# Minibinder variants against the bacterial addiction module toxin RelE

Target sequence: MKFIVEKLPAAAAEINALEQSQKELLNKEYETIEKQGLEYVRVRPLQKEIFEIKSNELRSLFKYKAGAIIVIGVVFVKKTQKTPKEKIKLAIKRLKEV

Starting binder sequence: MIATLKALFASGDKKALRDYMRKMWKVVKKRKGEDTEEADQDVDKYFDNIGDDPAALESAYYIILSALQ

Modelled complex:
Amino acid sequence: MKFIVEKLPAAAAEINALEQSQKELLNKEYETIEKQGLEYVRVRPLQKEIFEIKSNELRSLFKYKAGAIIVIGVVFVKKTQKTPKEKIKLAIKRLKEV
Amino acid sequence: MIATLKALFASGDKKALRDYMRKMWKVVKKRKGEDTEEADQDVDKYFDNIGDDPAALESAYYIILSALQ
């Protein structure tokens, strides 16, 4: 199943702040999701409606939206094994109205 | 796996759907080489916490459906 990948303005800003190679990696991952779905993408459930995409050191937190849409709410560089609770709470807050 | 997942989603049986999605998520992890004991515990915890929440079950369904193909 394929998706349209949307980004909240705040997530787009976080992506734009990344290094160029990191931006290119994420853009390629999102293109893979749109063309092939999640079969070849590292995804795991976090909490409620929030899921995580792992792209090397990068993490994208997202919510499914009716109509085959994935909305990216938070993007960050992971520095530890666990996703920080602060980032999960931020994703819940940003994606509440989606 | 796909046909069963779709039938359970259509059935309205939330417990059966949740129990099957828990198993299918572990299959997804195994296919990607991410099937550690810790990863299995995280999957179990997630599905225990969402219970019968319709929005969470629907979201998990579409994500798993895409990941199984």
């Amino acid at each position: 199943m394929k998706f349209i990948v949307e980004k909240l303005p705040a997530a787009a800003a976080e992506i734009n702040a990344l290094e160029q190679s990191q931006k290119e990696l994420l853009n390629k991952e999102y293109e893979t999701i749109e063309k092939q779905g999640l079969e070849y993408v590292r995804v795991r459930p976090l909490q409620k409606e929030i899921f995580e995409i792992k792209s090397n050191e990068l993490r994208s937190l997202f919510k499914y939206k009716a109509g085959a849409i994935i909305v990216i709410g938070v993007v960050f560089v992971k520095k530890t094994q666990k996703t920080p609770k602060e980032k999960i709470k931020l994703a819940i807050k940003r994606l509440k109205e989606v | 796996m796909i046909a069963t997942l779709k039938a359970l989603f259509a059935s309205g049986d939330k417990k059966a759907l949740r129990d099957y999605m828990r198993k299918m998520w572990k299959v997804v992890k195994k296919r990607k080489g991410e099937d550690t004991e810790e990863a299995d515990q995280d999957v179990d915890k997630y599905f225990d916490n969402i219970g019968d929440d319709p929005a969470a079950l629907e979201s998990a369904y579409y994500i798993i459906l895409s990941a199984l193909q």

Every structure and outcome here reflects a computed view of the interface, not a laboratory measurement.

## Helices 3 and 4

After p.Ala67Leu, the binder is predicted to gain affinity over the starting design. Near the end of binder helix 4, Ala67 only grazes target Leu38 and Glu39, whereas leucine rests against target Leu38 and Val43. The longer nonpolar side chain probably fills hydrophobic space that alanine cannot reach. This mutant becomes the working design.

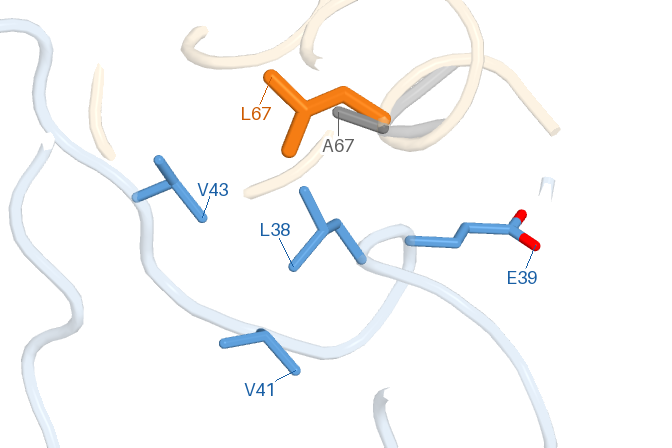
The p.Ala67Leu swap beside target Leu38, Glu39, Val41 and Val43, with the old side chain gray, the new one orange and target residues blue. Here and below, any dashes link polar atoms that lie close in one sampled model; the text counts only contacts that most of the models share.

One would expect p.Tyr46Asp to bind far more weakly than the working design. From helix 3, Tyr46 lies across target Pro45, Leu46, Gln47, Lys48 and Phe51, and hydrogen-bonds to the Lys48 backbone. Aspartate keeps only Pro45 and adds a salt bridge to target Arg44, while binder Asp42 loses its own bridge to that arginine. A small charged group apparently cannot replace the ring's broad contact, and Tyr46 stays.

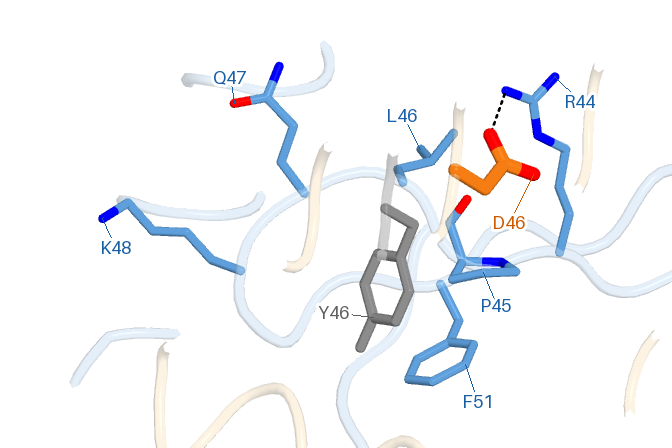
The p.Tyr46Asp swap beside target Arg44 through Lys48 and Phe51.

The predicted effect of p.Trp25Ile + p.Tyr46Trp + p.Ile63Trp + p.Leu67Lys on binding is strongly detrimental. The original residues cover a largely nonpolar target surface that includes Leu38, Val43, Pro45, Phe51 and Phe62. The mutant cannot be placed reliably on RelE and is dropped. Resizing these side chains and adding a charge may spoil the fit, but no single swap can be blamed.

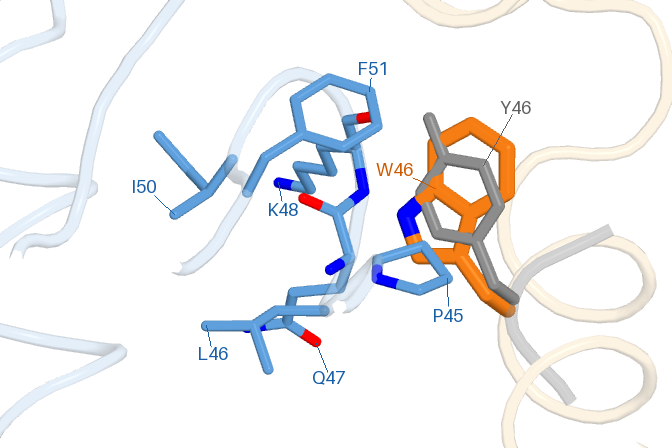
The p.Tyr46Trp swap, with the mutant laid onto the earlier design's pose, near target Pro45 through Lys48 and Phe51.

The short verdict on p.Asp40Ile is much worse predicted binding. Asp40, in helix 3, has no persistent target contact, yet the mutant has no dependable bound position. The contacts do not explain this, and the aspartate is retained.

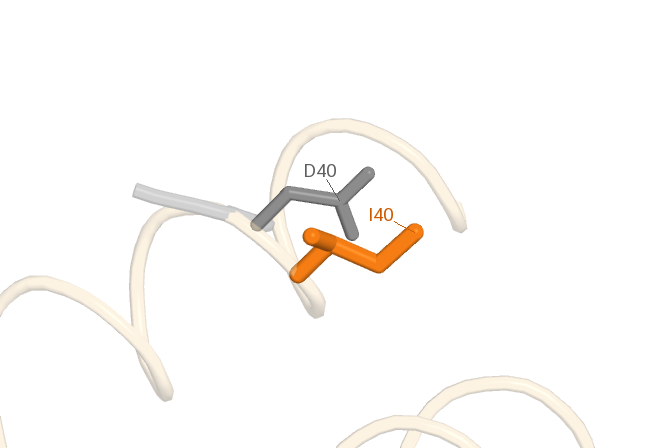
The p.Asp40Ile swap, with no target residue close enough to draw.

The modelled complex bearing p.Ala55Asp is likely about as tight as with the working design. Ala55, in helix 4, touches target Glu49. Aspartate keeps that contact while bringing two negative charges together, a repulsion that water may soften. The swap is not adopted here.

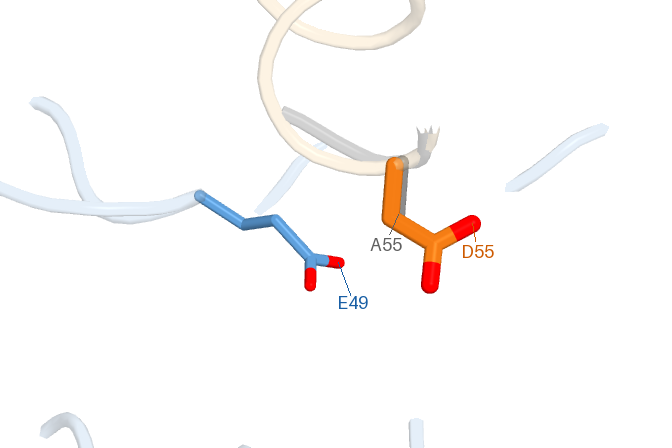
The p.Ala55Asp swap beside target Glu49.

## Helix 4 and its neighbours

After p.Glu34Tyr + p.Leu65Met + p.Ser66Tyr + p.Leu67Trp, the binder shows a large predicted loss in affinity. Loop residue 34 still touches target Arg42 but loses their salt bridge, and residue 65 gives up a faint contact with target Met1. Ser66 hydrogen-bonds to the backbones of target Met1 and Leu38, whereas tyrosine leans on target Phe3 and Tyr64. Trp67 keeps target Leu38 but trades Val43 for a hydrogen bond to the Val41 backbone. Lost polar contacts and added bulk could both contribute, and none of the swaps is kept.

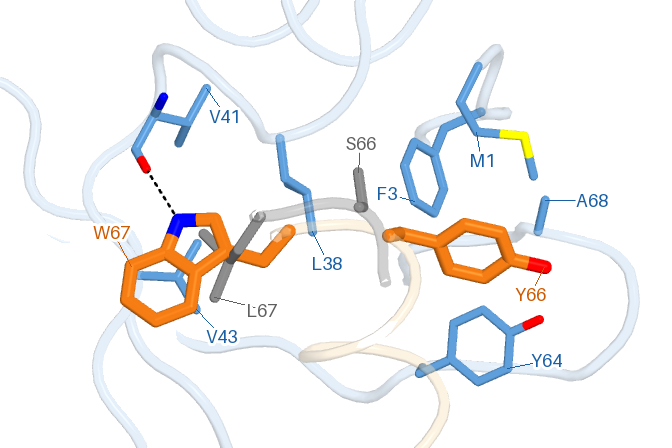
The p.Ser66Tyr + p.Leu67Trp swaps among target Met1, Phe3, Leu38, Val41, Val43 and Tyr64.

One would expect p.Trp25Met + p.Asp42Trp + p.Tyr46Phe + p.Ser66Phe to hold RelE far more weakly than the working design. The swaps remove the Trp25 ring that covers target Val43, Pro45 and Phe51, the charge that pairs with target Arg44, and the hydroxyls that bond to the target backbone. No trustworthy complex emerges, so the new contacts are unknown and the causes cannot be separated. The mutant is set aside.

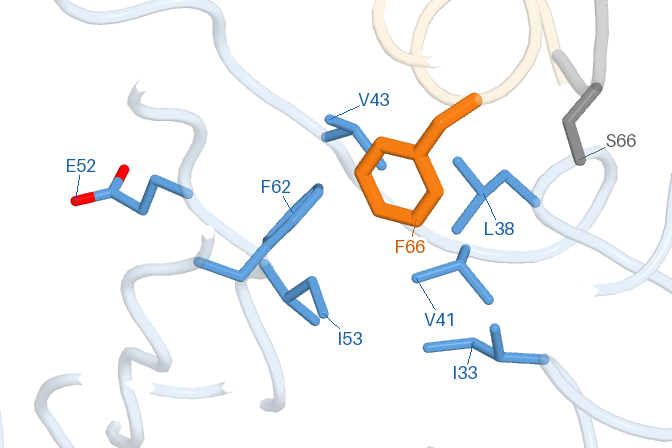
The p.Ser66Phe swap, with the mutant laid onto the earlier design's pose, near target Leu38, Val41, Val43 and Phe62.

The computed effect of p.Ser59Glu on binding is highly unfavorable. Ser59, in helix 4, sits against target Glu49 and Phe51. Glutamate contacts target Val43, Phe51 and Tyr64 and hydrogen-bonds to that tyrosine, but with the binder docked differently. The longer, charged side chain probably does not fit the original arrangement, so serine stays.

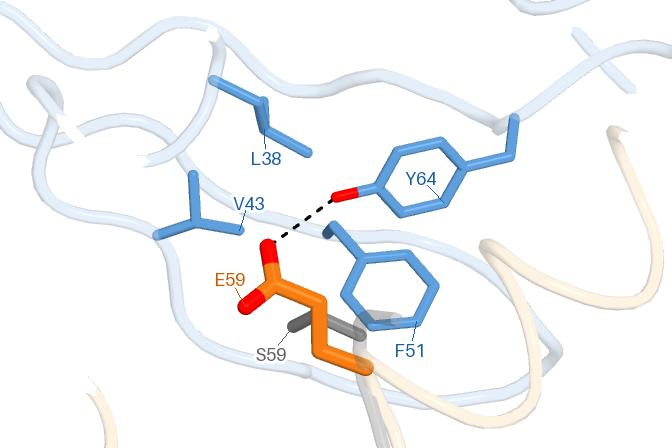
The p.Ser59Glu swap, with the old binder laid onto the new pose, near target Leu38, Val43, Phe51 and Tyr64.

In a word, the prediction for p.Ile64Val is better. Neither side chain at this helix 4 position makes steady contact with RelE, although neighbouring binder Leu65 now settles against target Met1. Removing one methyl group may adjust how the helix sits, but the contacts give no direct explanation. Val64 joins the working design.

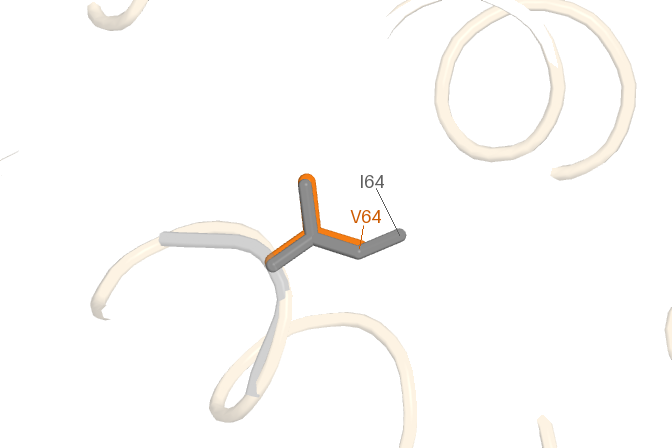
The p.Ile64Val swap, with no target residue close enough to draw.

## Helix 2 and the hydrophobic face

The modelled complex bearing p.Lys29Leu is likely much looser than with the working design. Lys29, in helix 2, hydrogen-bonds to the backbone of target Val43, while leucine finds no stable partner here. Binder Trp25 also loses target Phe51, and binder Tyr46 loses its hydrogen bond and packing with target Lys48. A few contacts form elsewhere, but in this sequence the lysine may help seat the aromatic residues. The working design is unchanged.

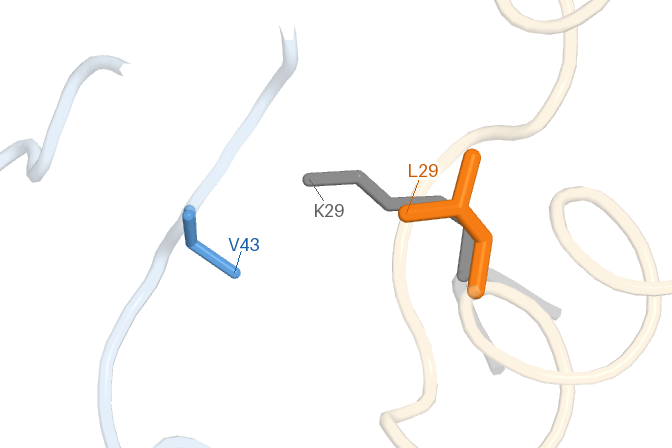
The p.Lys29Leu swap beside target Val43.

After p.Asp42Glu + p.Ser59Trp + p.Ala60Gly + p.Ile63Tyr, predicted affinity falls far below that of the working design. Beforehand, Asp42 pairs with target Arg44, Ser59 meets target Glu49, Ala60 brushes target Phe51, and Ile63 nestles among target Leu38, Phe51 and Phe62. The mutant finds no convincing placement and is dropped. Large rings may crowd the interface and glycine may destabilize helix 4, though neither effect is isolated.

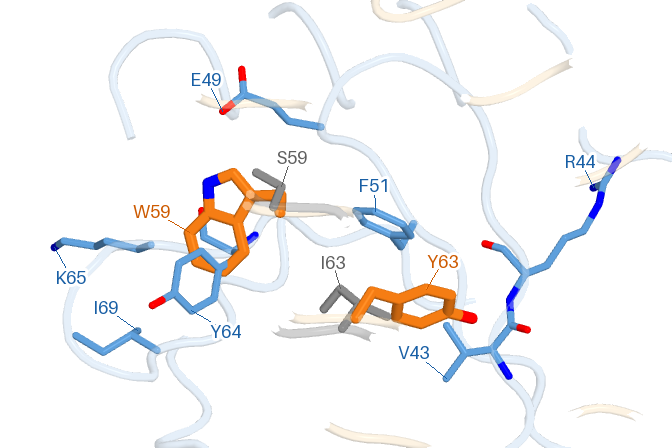
The p.Ile63Tyr + p.Ser59Trp swaps, with the mutant laid onto the earlier design's pose, near target Val43, Glu49, Phe51 and Tyr64.

One would expect p.Leu67Phe to bind about as tightly as the working design. Phenylalanine covers target Leu38 and Val43 just as leucine does, while a few contacts lapse elsewhere, including binder Tyr62 with target Met1. The patch seems to accept a ring without rewarding it, so leucine stays.

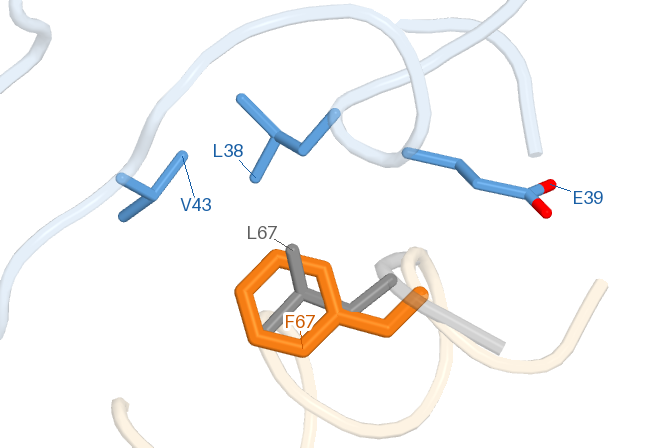
The p.Leu67Phe swap beside target Leu38, Glu39 and Val43.

The predicted effect of p.Leu67Met on binding is neutral. Methionine keeps target Leu38 but not Val43, and binder Lys32 gains a hydrogen bond to the target Leu38 backbone. Position 67 appears to need a nonpolar side chain larger than alanine more than any exact shape. Leucine is again retained.

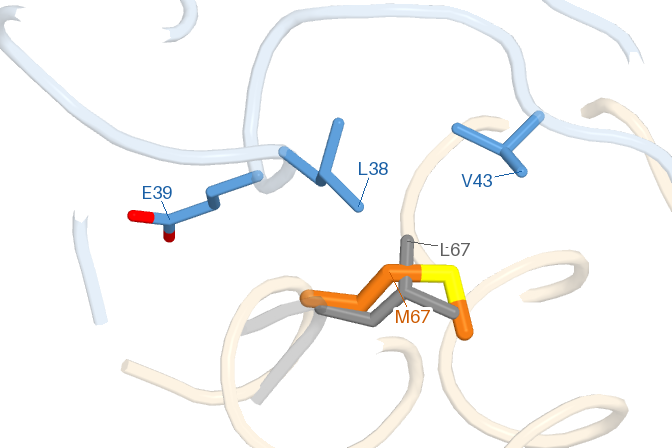
The p.Leu67Met swap beside target Leu38, Glu39 and Val43.

Summed up in a word, p.Tyr46Phe is neutral for predicted binding. The ring still lies on target Pro45, Leu46, Gln47 and Phe51, although its contact and hydrogen bond with target Lys48 disappear. Set against the aspartate mutant, this suggests that the ring matters much more than the hydroxyl. The working design keeps tyrosine.

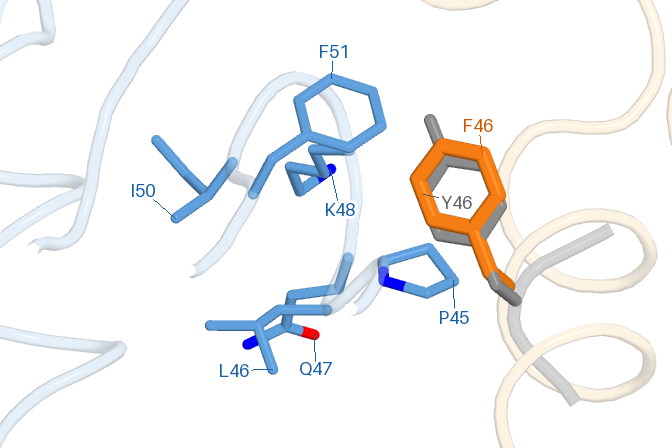
The p.Tyr46Phe swap beside target Pro45 through Lys48, Ile50 and Phe51.

## Around target Arg44 and the target's N terminus

The modelled complex bearing p.Met1Leu + p.Lys29Leu + p.Ala55Asp + p.Ser66Ala is likely tighter than with the working design. Binder residue 1 has no lasting target contact in either form. Residue 29 exchanges its hydrogen bond to target Val43 for packing against target Arg44, and residue 55 remains against target Glu49 despite their now matching charges. Ala66 gives up serine's hydrogen bonds and its contact with target Met1, but still fits against target Phe3 and Leu38, which suit a small nonpolar group.

Elsewhere, binder Glu34 moves its salt bridge from target Arg42 to Arg44, taking over from binder Asp42, and binder Val43 gains contact with target Pro45. Since p.Lys29Leu alone is strongly unfavorable and p.Ala55Asp alone is neutral, sequence context seems to matter, and no one swap earns the credit. All four enter the working design.

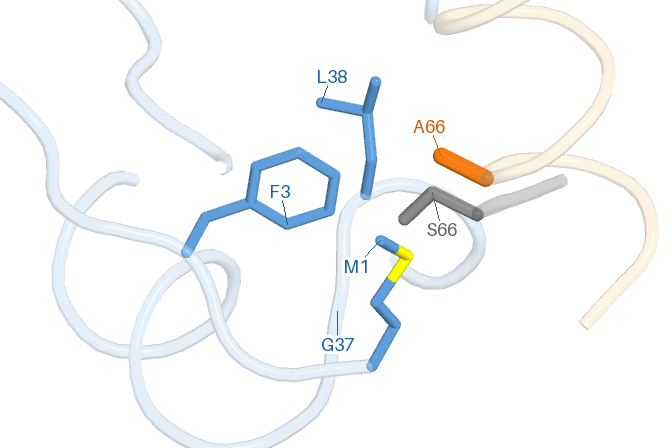
The p.Ser66Ala swap beside target Met1, Phe3, Gly37 and Leu38.

After p.Leu29Ala + p.Tyr46Gln + p.Ile63Val + p.Leu67Arg, the binder is expected to lose a great deal of affinity. The swaps shorten the side chains facing target Arg44 and the Leu38, Phe51 and Phe62 cluster, remove the ring over target Pro45, and put a charge where leucine meets target Leu38 and Val43. No reliable bound arrangement results. A combined loss of nonpolar packing is a plausible cause, and the mutant is discarded.

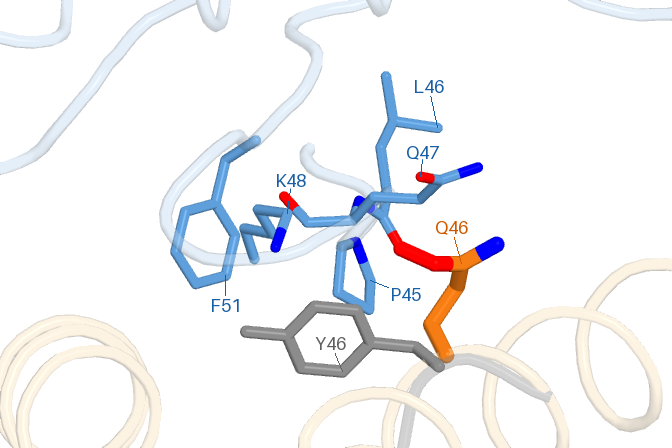
The p.Tyr46Gln swap beside target Pro45 through Lys48 and Phe51.

One would expect p.Glu38Lys to bind more weakly than the working design. Glu38, in helix 3, only skims target Gln81 and Lys82, but lysine brings a positive charge close to target Arg44. Binder Glu34 stops packing against that arginine and gains salt bridges to target Arg42 and Lys54. These apparently do not offset the repulsion, and glutamate stays.

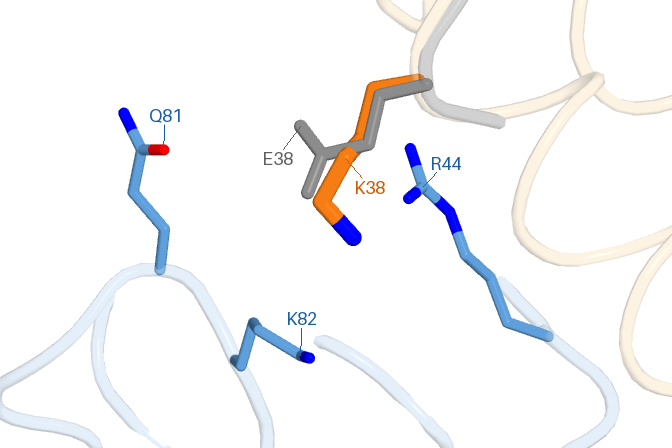
The p.Glu38Lys swap near target Arg44, Gln81 and Lys82.

The computed effect of p.Gln69Ala on binding is severely detrimental. The binder's terminal Gln69 rests on target Met1, whereas alanine makes only glancing contact with target Glu39. Farther away, binder Trp25 loses target Phe51, and binder Glu38 replaces Glu34 as the salt-bridge partner of target Arg44. Glutamine may hold this end in place and so steady the wider interface. It is retained.

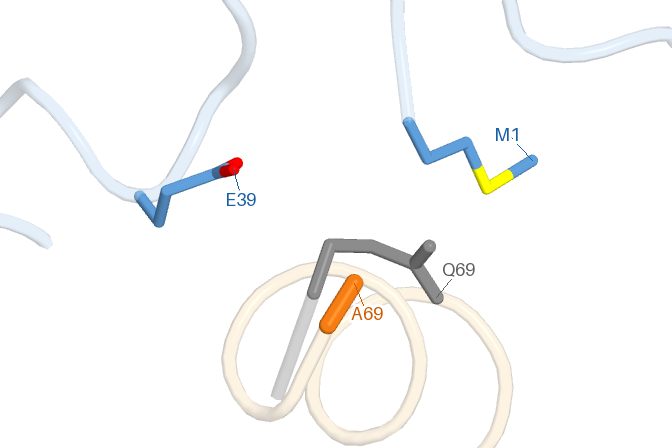
The p.Gln69Ala swap near target Met1 and Glu39.

## The whole interface

The best design overall carries p.Met1Leu + p.Lys29Leu + p.Ala55Asp + p.Ile64Val + p.Ser66Ala + p.Ala67Leu. It ranks far above the start in predicted binding, and its interface is modelled with confidence.

Final binder sequence: LIATLKALFASGDKKALRDYMRKMWKVVLKRKGEDTEEADQDVDKYFDNIGDDPDALESAYYIVLALLQ

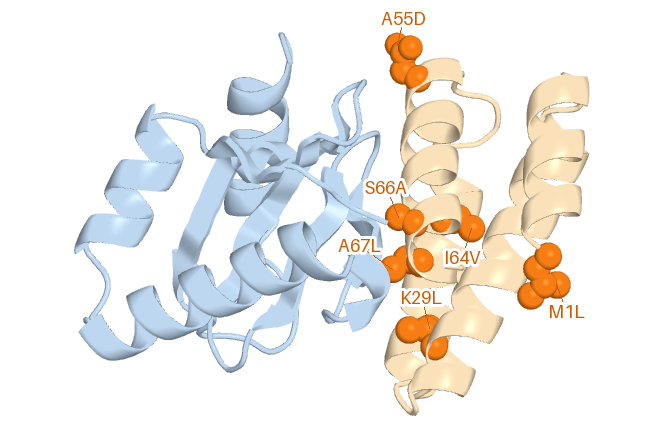
The whole final complex, with the target pale blue, the binder pale orange and side chains that differ from the start as orange spheres.

The predictions favor a binder that covers RelE's nonpolar surface from several helices. Binder Trp25 lies over target Val43, Arg44, Pro45 and Phe51, and binder Ile63 meets target Leu38, Phe51 and Phe62, though neither is varied alone. Binder position 46 calls for an aromatic ring, either tyrosine or phenylalanine. Position 67 does about equally well with leucine, phenylalanine or methionine. Small side chains suit binder positions 59 and 66, valine is preferred to isoleucine at 64, and glutamine to alanine at 69.

Around target Arg44, the predictions favor acidic binder residues such as Glu34 and Glu38, and accept Leu29 in combination with its accompanying swaps but not alone. They disfavor lysine at binder position 38, aspartate at 46, glutamate at 59, and large simultaneous changes in size or polarity across the hydrophobic face. They also disfavor isoleucine in place of binder Asp40, so a residue without target contacts is not necessarily free to change.